Shaping a nanobody against a DUF2147 domain-containing protein

This site on a DUF2147 domain-containing protein mixes loops rich in acidic and basic side chains with strands bearing nonpolar ones. A binder must cover the nonpolar surface while offering partners to the charged groups it takes out of water. All structures and effects on binding described here come from a structure prediction model, with no laboratory measurement behind them.

Target sequence: MMRRFRLLGILVLLVPLAAWSAEPSPVGFWLVQDGGAVVRLQEFGGVLNGRTVWMKESSYPSDDPEGRAGKPLLDDFNPNPALREHKRLGLQILSGFVPGDTPGVYSGGQVYNPRDGKTYSGTITLAGKDRLELRGYVVISLLGKTQTWTRVDPAKYGLKP

Starting nanobody: EVQLVESGGGLVQPGGSLTLSCAASGFTISDEEIAWYRQAPGKKRELVAAIDEDGDAYYMDSVKGRFTISRDNAKNSVYLQMNSLRAEDTAVYYCARSRGYYGPVSSWGQGTLVTVSS

Co-folded model of the target and the binder:
Amino acid sequence: MMRRFRLLGILVLLVPLAAWSAEPSPVGFWLVQDGGAVVRLQEFGGVLNGRTVWMKESSYPSDDPEGRAGKPLLDDFNPNPALREHKRLGLQILSGFVPGDTPGVYSGGQVYNPRDGKTYSGTITLAGKDRLELRGYVVISLLGKTQTWTRVDPAKYGLKP
Amino acid sequence: EVQLVESGGGLVQPGGSLTLSCAASGFTISDEEIAWYRQAPGKKRELVAAIDEDGDAYYMDSVKGRFTISRDNAKNSVYLQMNSLRAEDTAVYYCARSRGYYGPVSSWGQGTLVTVSS
Repeated sequence: MMRRFRLLGILVLLVPLAAWSAEPSPVGFWLVQDGGAVVRLQEFGGVLNGRTVWMKESSYPSDDPEGRAGKPLLDDFNPNPALREHKRLGLQILSGFVPGDTPGVYSGGQVYNPRDGKTYSGTITLAGKDRLELRGYVVISLLGKTQTWTRVDPAKYGLKP
Repeated sequence: EVQLVESGGGLVQPGGSLTLSCAASGFTISDEEIAWYRQAPGKKRELVAAIDEDGDAYYMDSVKGRFTISRDNAKNSVYLQMNSLRAEDTAVYYCARSRGYYGPVSSWGQGTLVTVSS
């Protein structure tokens, strides 16, 4: 008579499962480094693309040599003449980015530059949830230029989510 | 008043060289991207070369290895060294200010004529 063994109920919390895929998504709205545009990144069929959805200056300036002052900026340097009358606002400037071997890196994509009408190879690297690095390779440079883009709230720019 | 003034154009034989100058007034170029454009008769203005605030340069394919863009912030000026000139390089050359990656080009100069002819 008399021995009570109390089992110590140590409940060890199981491994937190919600941290599995902690990688932030590149999908959303991104302010370019100089503040001149917002690009919307979207994914379709595992491919990440980007469109310009807001521009700080979306019209030709008052000194436009072709008399287009106040008219919408066009894709007028595009090598394809059939595309030159398209607006820069709404233009797809990022295409074909897919997940790389490293988490948060998207590669194999292209960056279109409407200032020269050229397409460059590019890489997107997430730097946390609210920053990304866009690296485009210029033809004459051995090292690409890197831009830092910042995630923004679309409502701040009059955009729908 | 913001101005860009081009100079250094002229008549040159094929294979010759010219240096174009772009002098800025009314603003400081040290934080600006400056570009050279050209316009041949009956054609749209096309980007030739650009230099950003860090001194990194862009070139169209047809001028790579022949043209060099440079900046001198102390003189508030940008230069285009044009070597191995070809008849296809005949155009009015303009310098202009770029206002961001996707922004408009502005502050166009009056242009300087380059004629490549024998």

Residues are numbered sequentially along each chain, and CDR1, CDR2 and CDR3 are the nanobody's binding loops. Every replacement is in the binder. Each mutant is made from, and compared with, the best design so far, called the reference.

What is the impact of Tyr59Val + Gly103Glu + Ser106His on binding? In CDR2, Tyr59 grazes target Lys118 and Ile140; in CDR3, Gly103 brushes target Arg88 and Ser106 rests against target Pro61. The predicted impact is negative. No reliable pose emerges, so contacts cannot explain the loss.

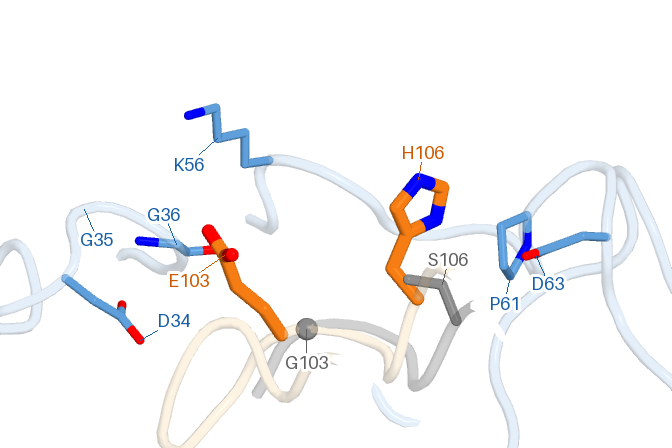
Gly103Glu and Ser106His, with old side chains in gray, new ones in orange, and target residues including Asp34, Lys56 and Pro61 in blue. In every panel, a dashed line is a polar contact in that particular model; the discussion ignores those that don't recur across predictions.

Were the binder to carry Ser98Val + Arg99Lys in CDR3, how would it fare? Ser98 just reaches target Arg115, while Arg99 lies against target Glu57 and forms a salt bridge with it. The mutant is predicted to do worse than the reference. It cannot be placed confidently, even though lysine preserves the positive charge.

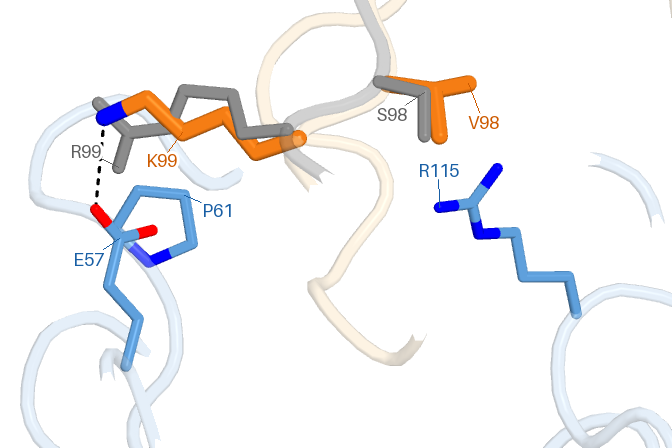
Ser98Val and Arg99Lys with target Glu57, Pro61 and Arg115.

Would dropping Tyr101Leu + Gly103Asp mean missing a better binder? In CDR3, Tyr101 touches target Asn113 and makes a backbone hydrogen bond to target Asp34, while Gly103 skims target Arg88. No, predicted binding declines. The pose is too uncertain to show which replacement is responsible.

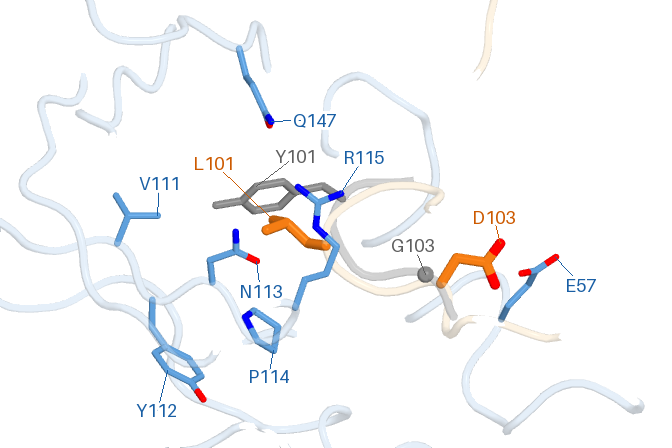
Tyr101Leu and Gly103Asp laid onto the earlier design's pose, with target Glu57, Tyr112, Asn113 and Arg115.

How does Ala57Val + Tyr102Met affect binding? Ala57 in CDR2 has no lasting contact, and Tyr102 in CDR3 sits against target Ile93 and Pro114. The predicted effect is positive, and this mutant becomes the reference. Met102 keeps both contacts and adds target Ala37, Thr52 and Arg88, while Val57 remains unengaged. Binder Tyr58 gains a hydrogen bond to target Asp116, and binder Tyr101 one to the backbone of target Tyr112. Flexible methionine may settle more fully into this largely nonpolar patch, though its effect is not isolated.

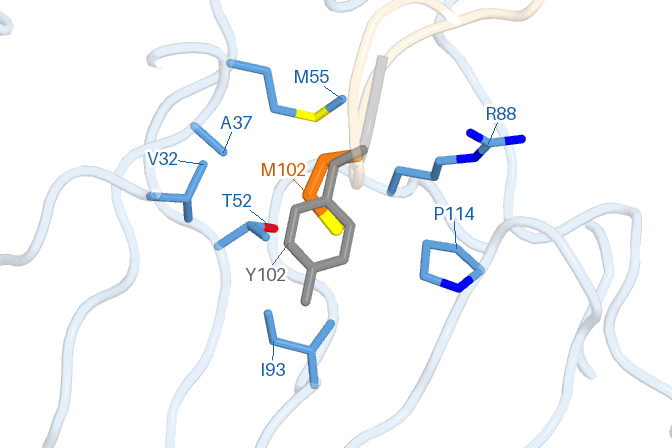
Tyr102Met with target Ala37, Thr52, Arg88, Ile93 and Pro114.

How would a binder with Arg99Leu + Gly103Leu + Ser106Gly compare? Arg99 pairs with target Glu57, the Gly103 backbone now hydrogen-bonds to target Arg88, and Ser106 leans on target Pro61. It is expected to fare far worse than the reference. No dependable pose is available, but leucine cannot form arginine's salt bridge and might crowd the space around glycine.

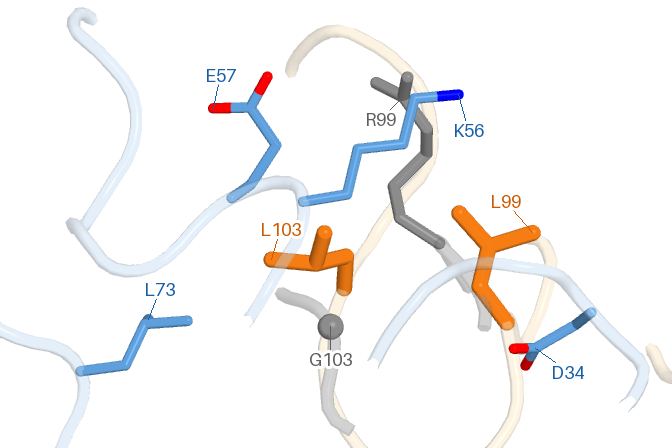
Arg99Leu and Gly103Leu with target Asp34, Lys56, Glu57 and Leu73.

Would leaving out Tyr59Ile + Gly100Gln + Gly103Asp cost us a better binder? Tyr59 now has no steady partner, Gly100 in CDR3 grazes target Asp34 and Arg115, and Gly103 bonds to target Arg88. No, computed binding falls steeply. The model finds no convincing placement. Glycine permits backbone turns that other residues resist, so losing both could distort the loop.

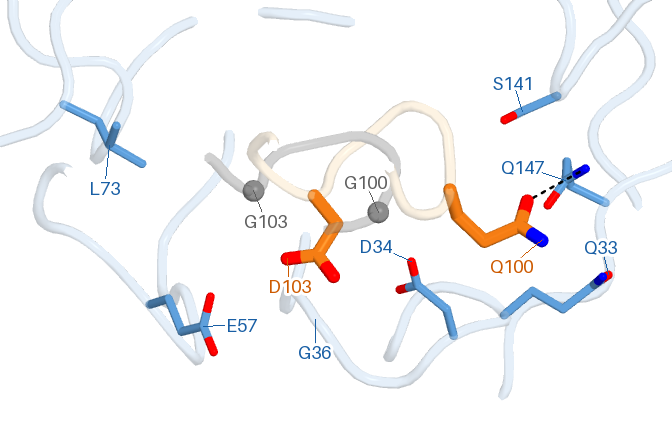
Gly100Gln and Gly103Asp with target Gln33, Asp34, Glu57 and Leu73.

What does Tyr59Met + Pro104Gly do to binding? Tyr59 makes no regular contact, whereas Pro104 in CDR3 nestles against target Glu57, Pro61 and Leu73. The modelled effect is negative. Met59 finds no partner, Gly104 only brushes target Leu73 and Arg88, and binder Ser107 loses its backbone bond to target Asp63. Proline probably supplies both contact surface and stiffness.

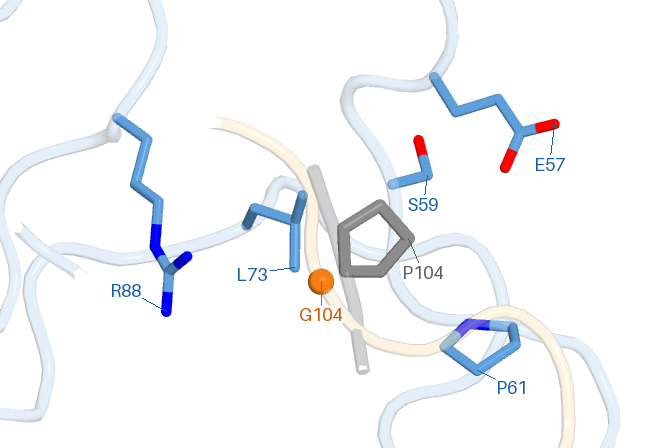
Pro104Gly with target Glu57, Pro61, Leu73 and Arg88.

Were the binder given Tyr101Leu + Pro104Tyr, where would it stand? Tyr101 touches target Ile93, Asn113 and Pro114 and bonds to target Asp34 and Tyr112; Pro104 meets target Glu57, Pro61 and Leu73. The prediction puts it far below the reference. Tyr104 keeps proline's partners. Leu101 retains target Asp34 and Ile93 and reaches target Trp149, but loses the rest. The missing hydroxyl at 101 or a looser backbone at 104 could be responsible.

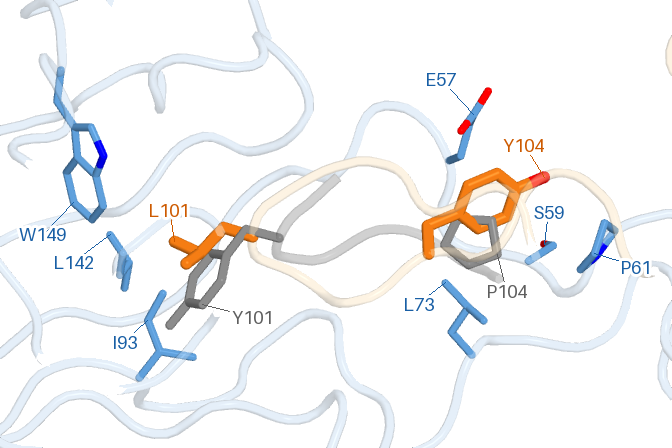
Tyr101Leu and Pro104Tyr with target Glu57, Pro61, Leu73, Ile93 and Trp149.

If Ala50Thr + Ser107Arg left the panel, would a better binder go with it? Ala50 in CDR2 has no stable contact, and Ser107 in CDR3 bonds through its backbone to target Asp63. No, binding is predicted to weaken. Thr50 gains no contact, and Arg107 scarcely reaches that aspartate, losing the bond. An opposite charge nearby evidently does not guarantee a salt bridge.

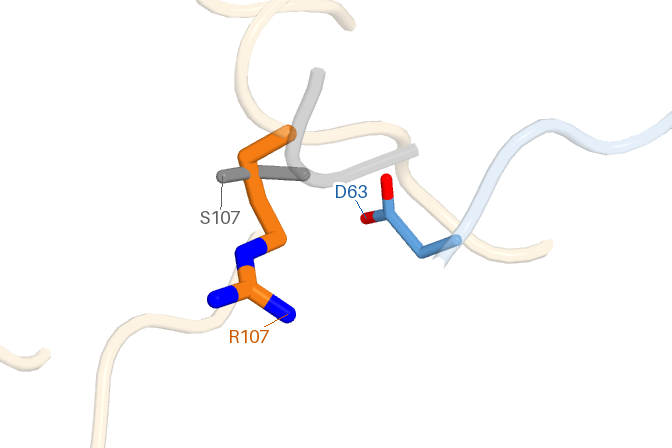
Ser107Arg with target Asp63.

How would you describe the impact of Tyr101Phe + Gly103Tyr? Tyr101 bonds to target Asp34 and Tyr112 beside Ile93, Asn113 and Pro114, and Gly103 bonds to target Arg88. It is negative, according to the model. Phe101 loses target Tyr112 and Pro114, while Tyr103 trades target Arg88 for Asp34, Gly36, Lys56 and Glu57. Binder Met102 also leaves target Ile93, suggesting that the new contacts come at the expense of the existing fit.

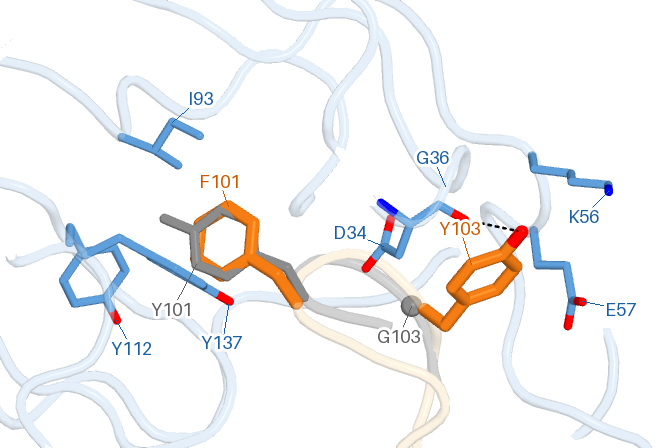
Tyr101Phe and Gly103Tyr with target Asp34, Lys56, Glu57, Ile93 and Tyr112.

How would the nanobody fare with Glu33Trp + Ser98Asp + Val105Phe? Glu33 in CDR1 forms a salt bridge with target Arg115, Ser98 hydrogen-bonds to the same arginine, and Val105 in CDR3 skims target Pro61. Predicted binding is much worse than the reference's. Asp98 now pairs with the arginine and Phe105 lies against it, but Trp33 has no steady partner and binder Tyr101 loses target Tyr112, Asn113 and Pro114. Rebuilding the arginine's surroundings may displace the neighboring loop.

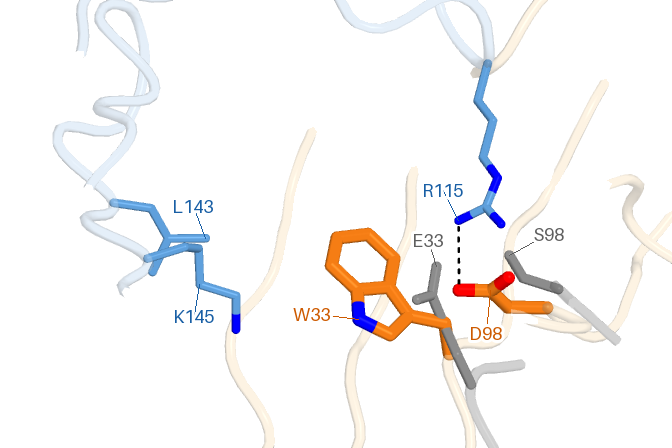
Glu33Trp and Ser98Asp with target Arg115, Leu143 and Lys145.

Would skipping Met102Phe mean overlooking a better binder? Met102 contacts target Ala37, Thr52, Arg88, Ile93 and Pro114. No, modelled binding declines. Phe102 adds target Val32 but gives up Thr52, Arg88 and Pro114, and binder Gly103 loses its bond to target Arg88. With these neighbors in the loop, a rigid ring seems harder to accommodate than methionine.

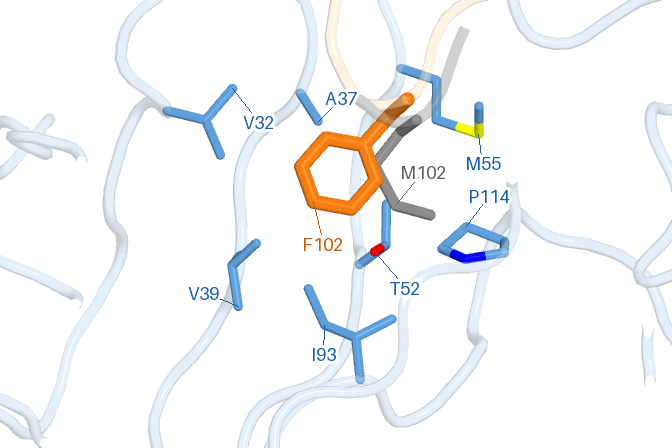
Met102Phe with target Val32, Ala37, Thr52, Ile93 and Pro114.

What effect does Arg99Ser + Met102Phe have? Arg99 holds its salt bridge to target Glu57, and Met102 covers the patch around target Ala37 and Ile93. The computed effect is negative. Ser99 hardly meets target Asp34 and Glu57, while Phe102 touches target Val32, Ala37, Ile93 and Trp149. The lost bridge may matter, but phenylalanine alone already lowers the prediction.

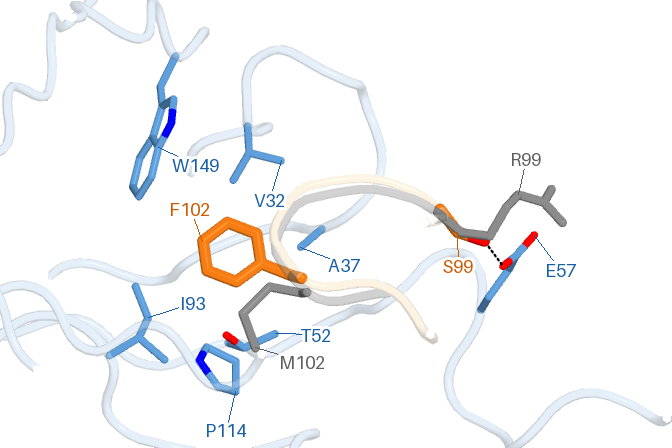
Arg99Ser and Met102Phe with target Val32, Ala37, Glu57, Ile93 and Trp149.

Were the binder to carry Gly100Tyr, how would it do? Gly100 makes only glancing contact with target Asp34 and Arg115. It is predicted to bind better than the reference, and takes its place. Tyr100 spreads across target Asp34, Gly35, Gly36, Lys56 and Glu57. The target's glycines leave backbone exposed, plausibly a good resting place for a flat ring. That apparently outweighs binder Tyr101 slipping off target Ile93 and Asn113.

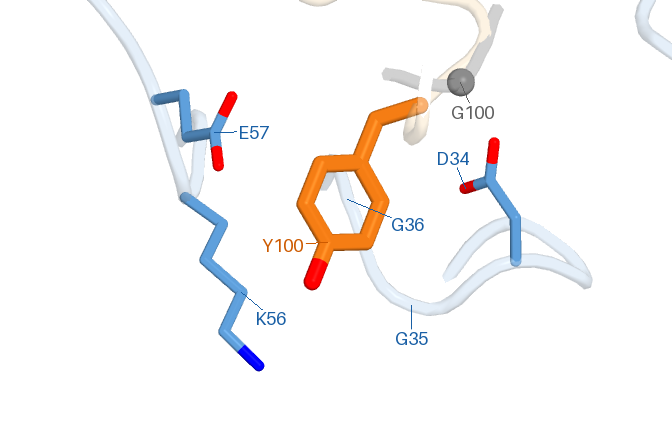
Gly100Tyr with target Asp34, Gly35, Gly36, Lys56 and Glu57.

Would dropping Tyr101Val + Met102Phe + Ser107Lys mean missing a better binder? Tyr101 now holds only its backbone bond to target Asp34, Met102 touches target Ala37, Thr52, Ile93 and Pro114, and Ser107 grazes target Asp63. Yes, predicted binding improves, and this mutant becomes the reference. Val101 keeps the backbone bond. Phe102 rests on target Val32, Ala37, Ile93 and Pro114, with a backbone bond to target Arg88. Lys107 forms a salt bridge with target Asp63, although binder Arg99 loses its own with target Glu57. The changed neighbors may make room for phenylalanine, or the new bridge may offset its cost; no single replacement can take the credit.

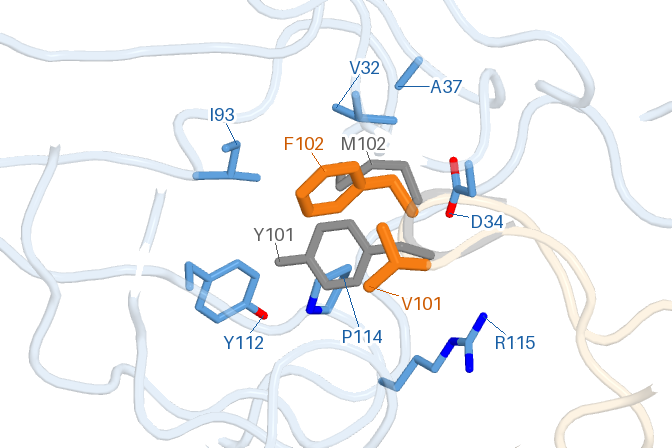
Tyr101Val and Met102Phe with target Val32, Asp34, Ala37, Ile93 and Pro114.

What is the impact of Tyr100Val? Tyr100 covers target Asp34, Gly35, Gly36, Lys56 and Glu57, and its backbone now bonds to target Arg115. The predicted impact is strongly negative. Val100 retains only target Asp34 and Gly36. Like glycine, valine seems too small to span this surface, and its branching may also strain the backbone.

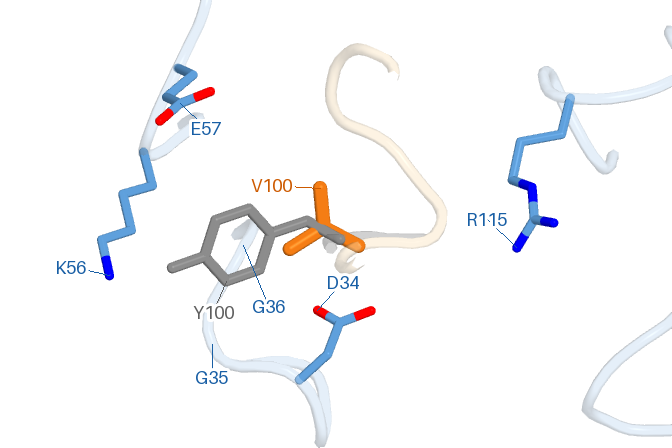
Tyr100Val with target Asp34, Gly35, Gly36, Lys56, Glu57 and Arg115.

The best design overall carries Ala57Val + Gly100Tyr + Tyr101Val + Tyr102Phe + Ser107Lys relative to the start. It is predicted to bind far better than the starting nanobody, with moderate confidence in the modelled interface.

Final sequence: EVQLVESGGGLVQPGGSLTLSCAASGFTISDEEIAWYRQAPGKKRELVAAIDEDGDVYYMDSVKGRFTISRDNAKNSVYLQMNSLRAEDTAVYYCARSRYVFGPVSKWGQGTLVTVSS

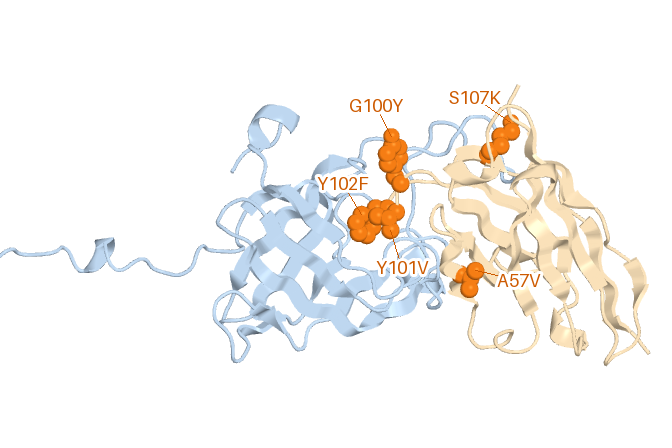
The whole final complex, with the target in pale blue, the binder in pale orange and side chains that differ from the start as orange spheres.

What does this target want from a binder? In CDR3, the predictions most clearly favor a broad ring, tyrosine, at 100. They favor a nonpolar side chain at 102 against target Ala37 and Ile93: methionine, or phenylalanine when accompanied by Tyr100, Val101 and Lys107. In that combination, position 101 can be small while keeping its backbone bond to target Asp34, and lysine at 107 pairs with target Asp63.

Around this loop, the favored design matches charges: binder Glu33 with target Arg115, binder Asp52 and Asp56 with target Lys145, binder Asp61 with target Lys118, and binder Lys44 with target Glu66. The binder's framework aromatics Tyr37 and Trp108 rest on target Phe77 and Pro65, respectively. None of these supporting contacts is tested alone.

The predictions argue against shrinking Tyr100. They also favor keeping binder Arg99, Gly103 and Pro104, since every mutant that replaces one of them loses ground, though always alongside other replacements.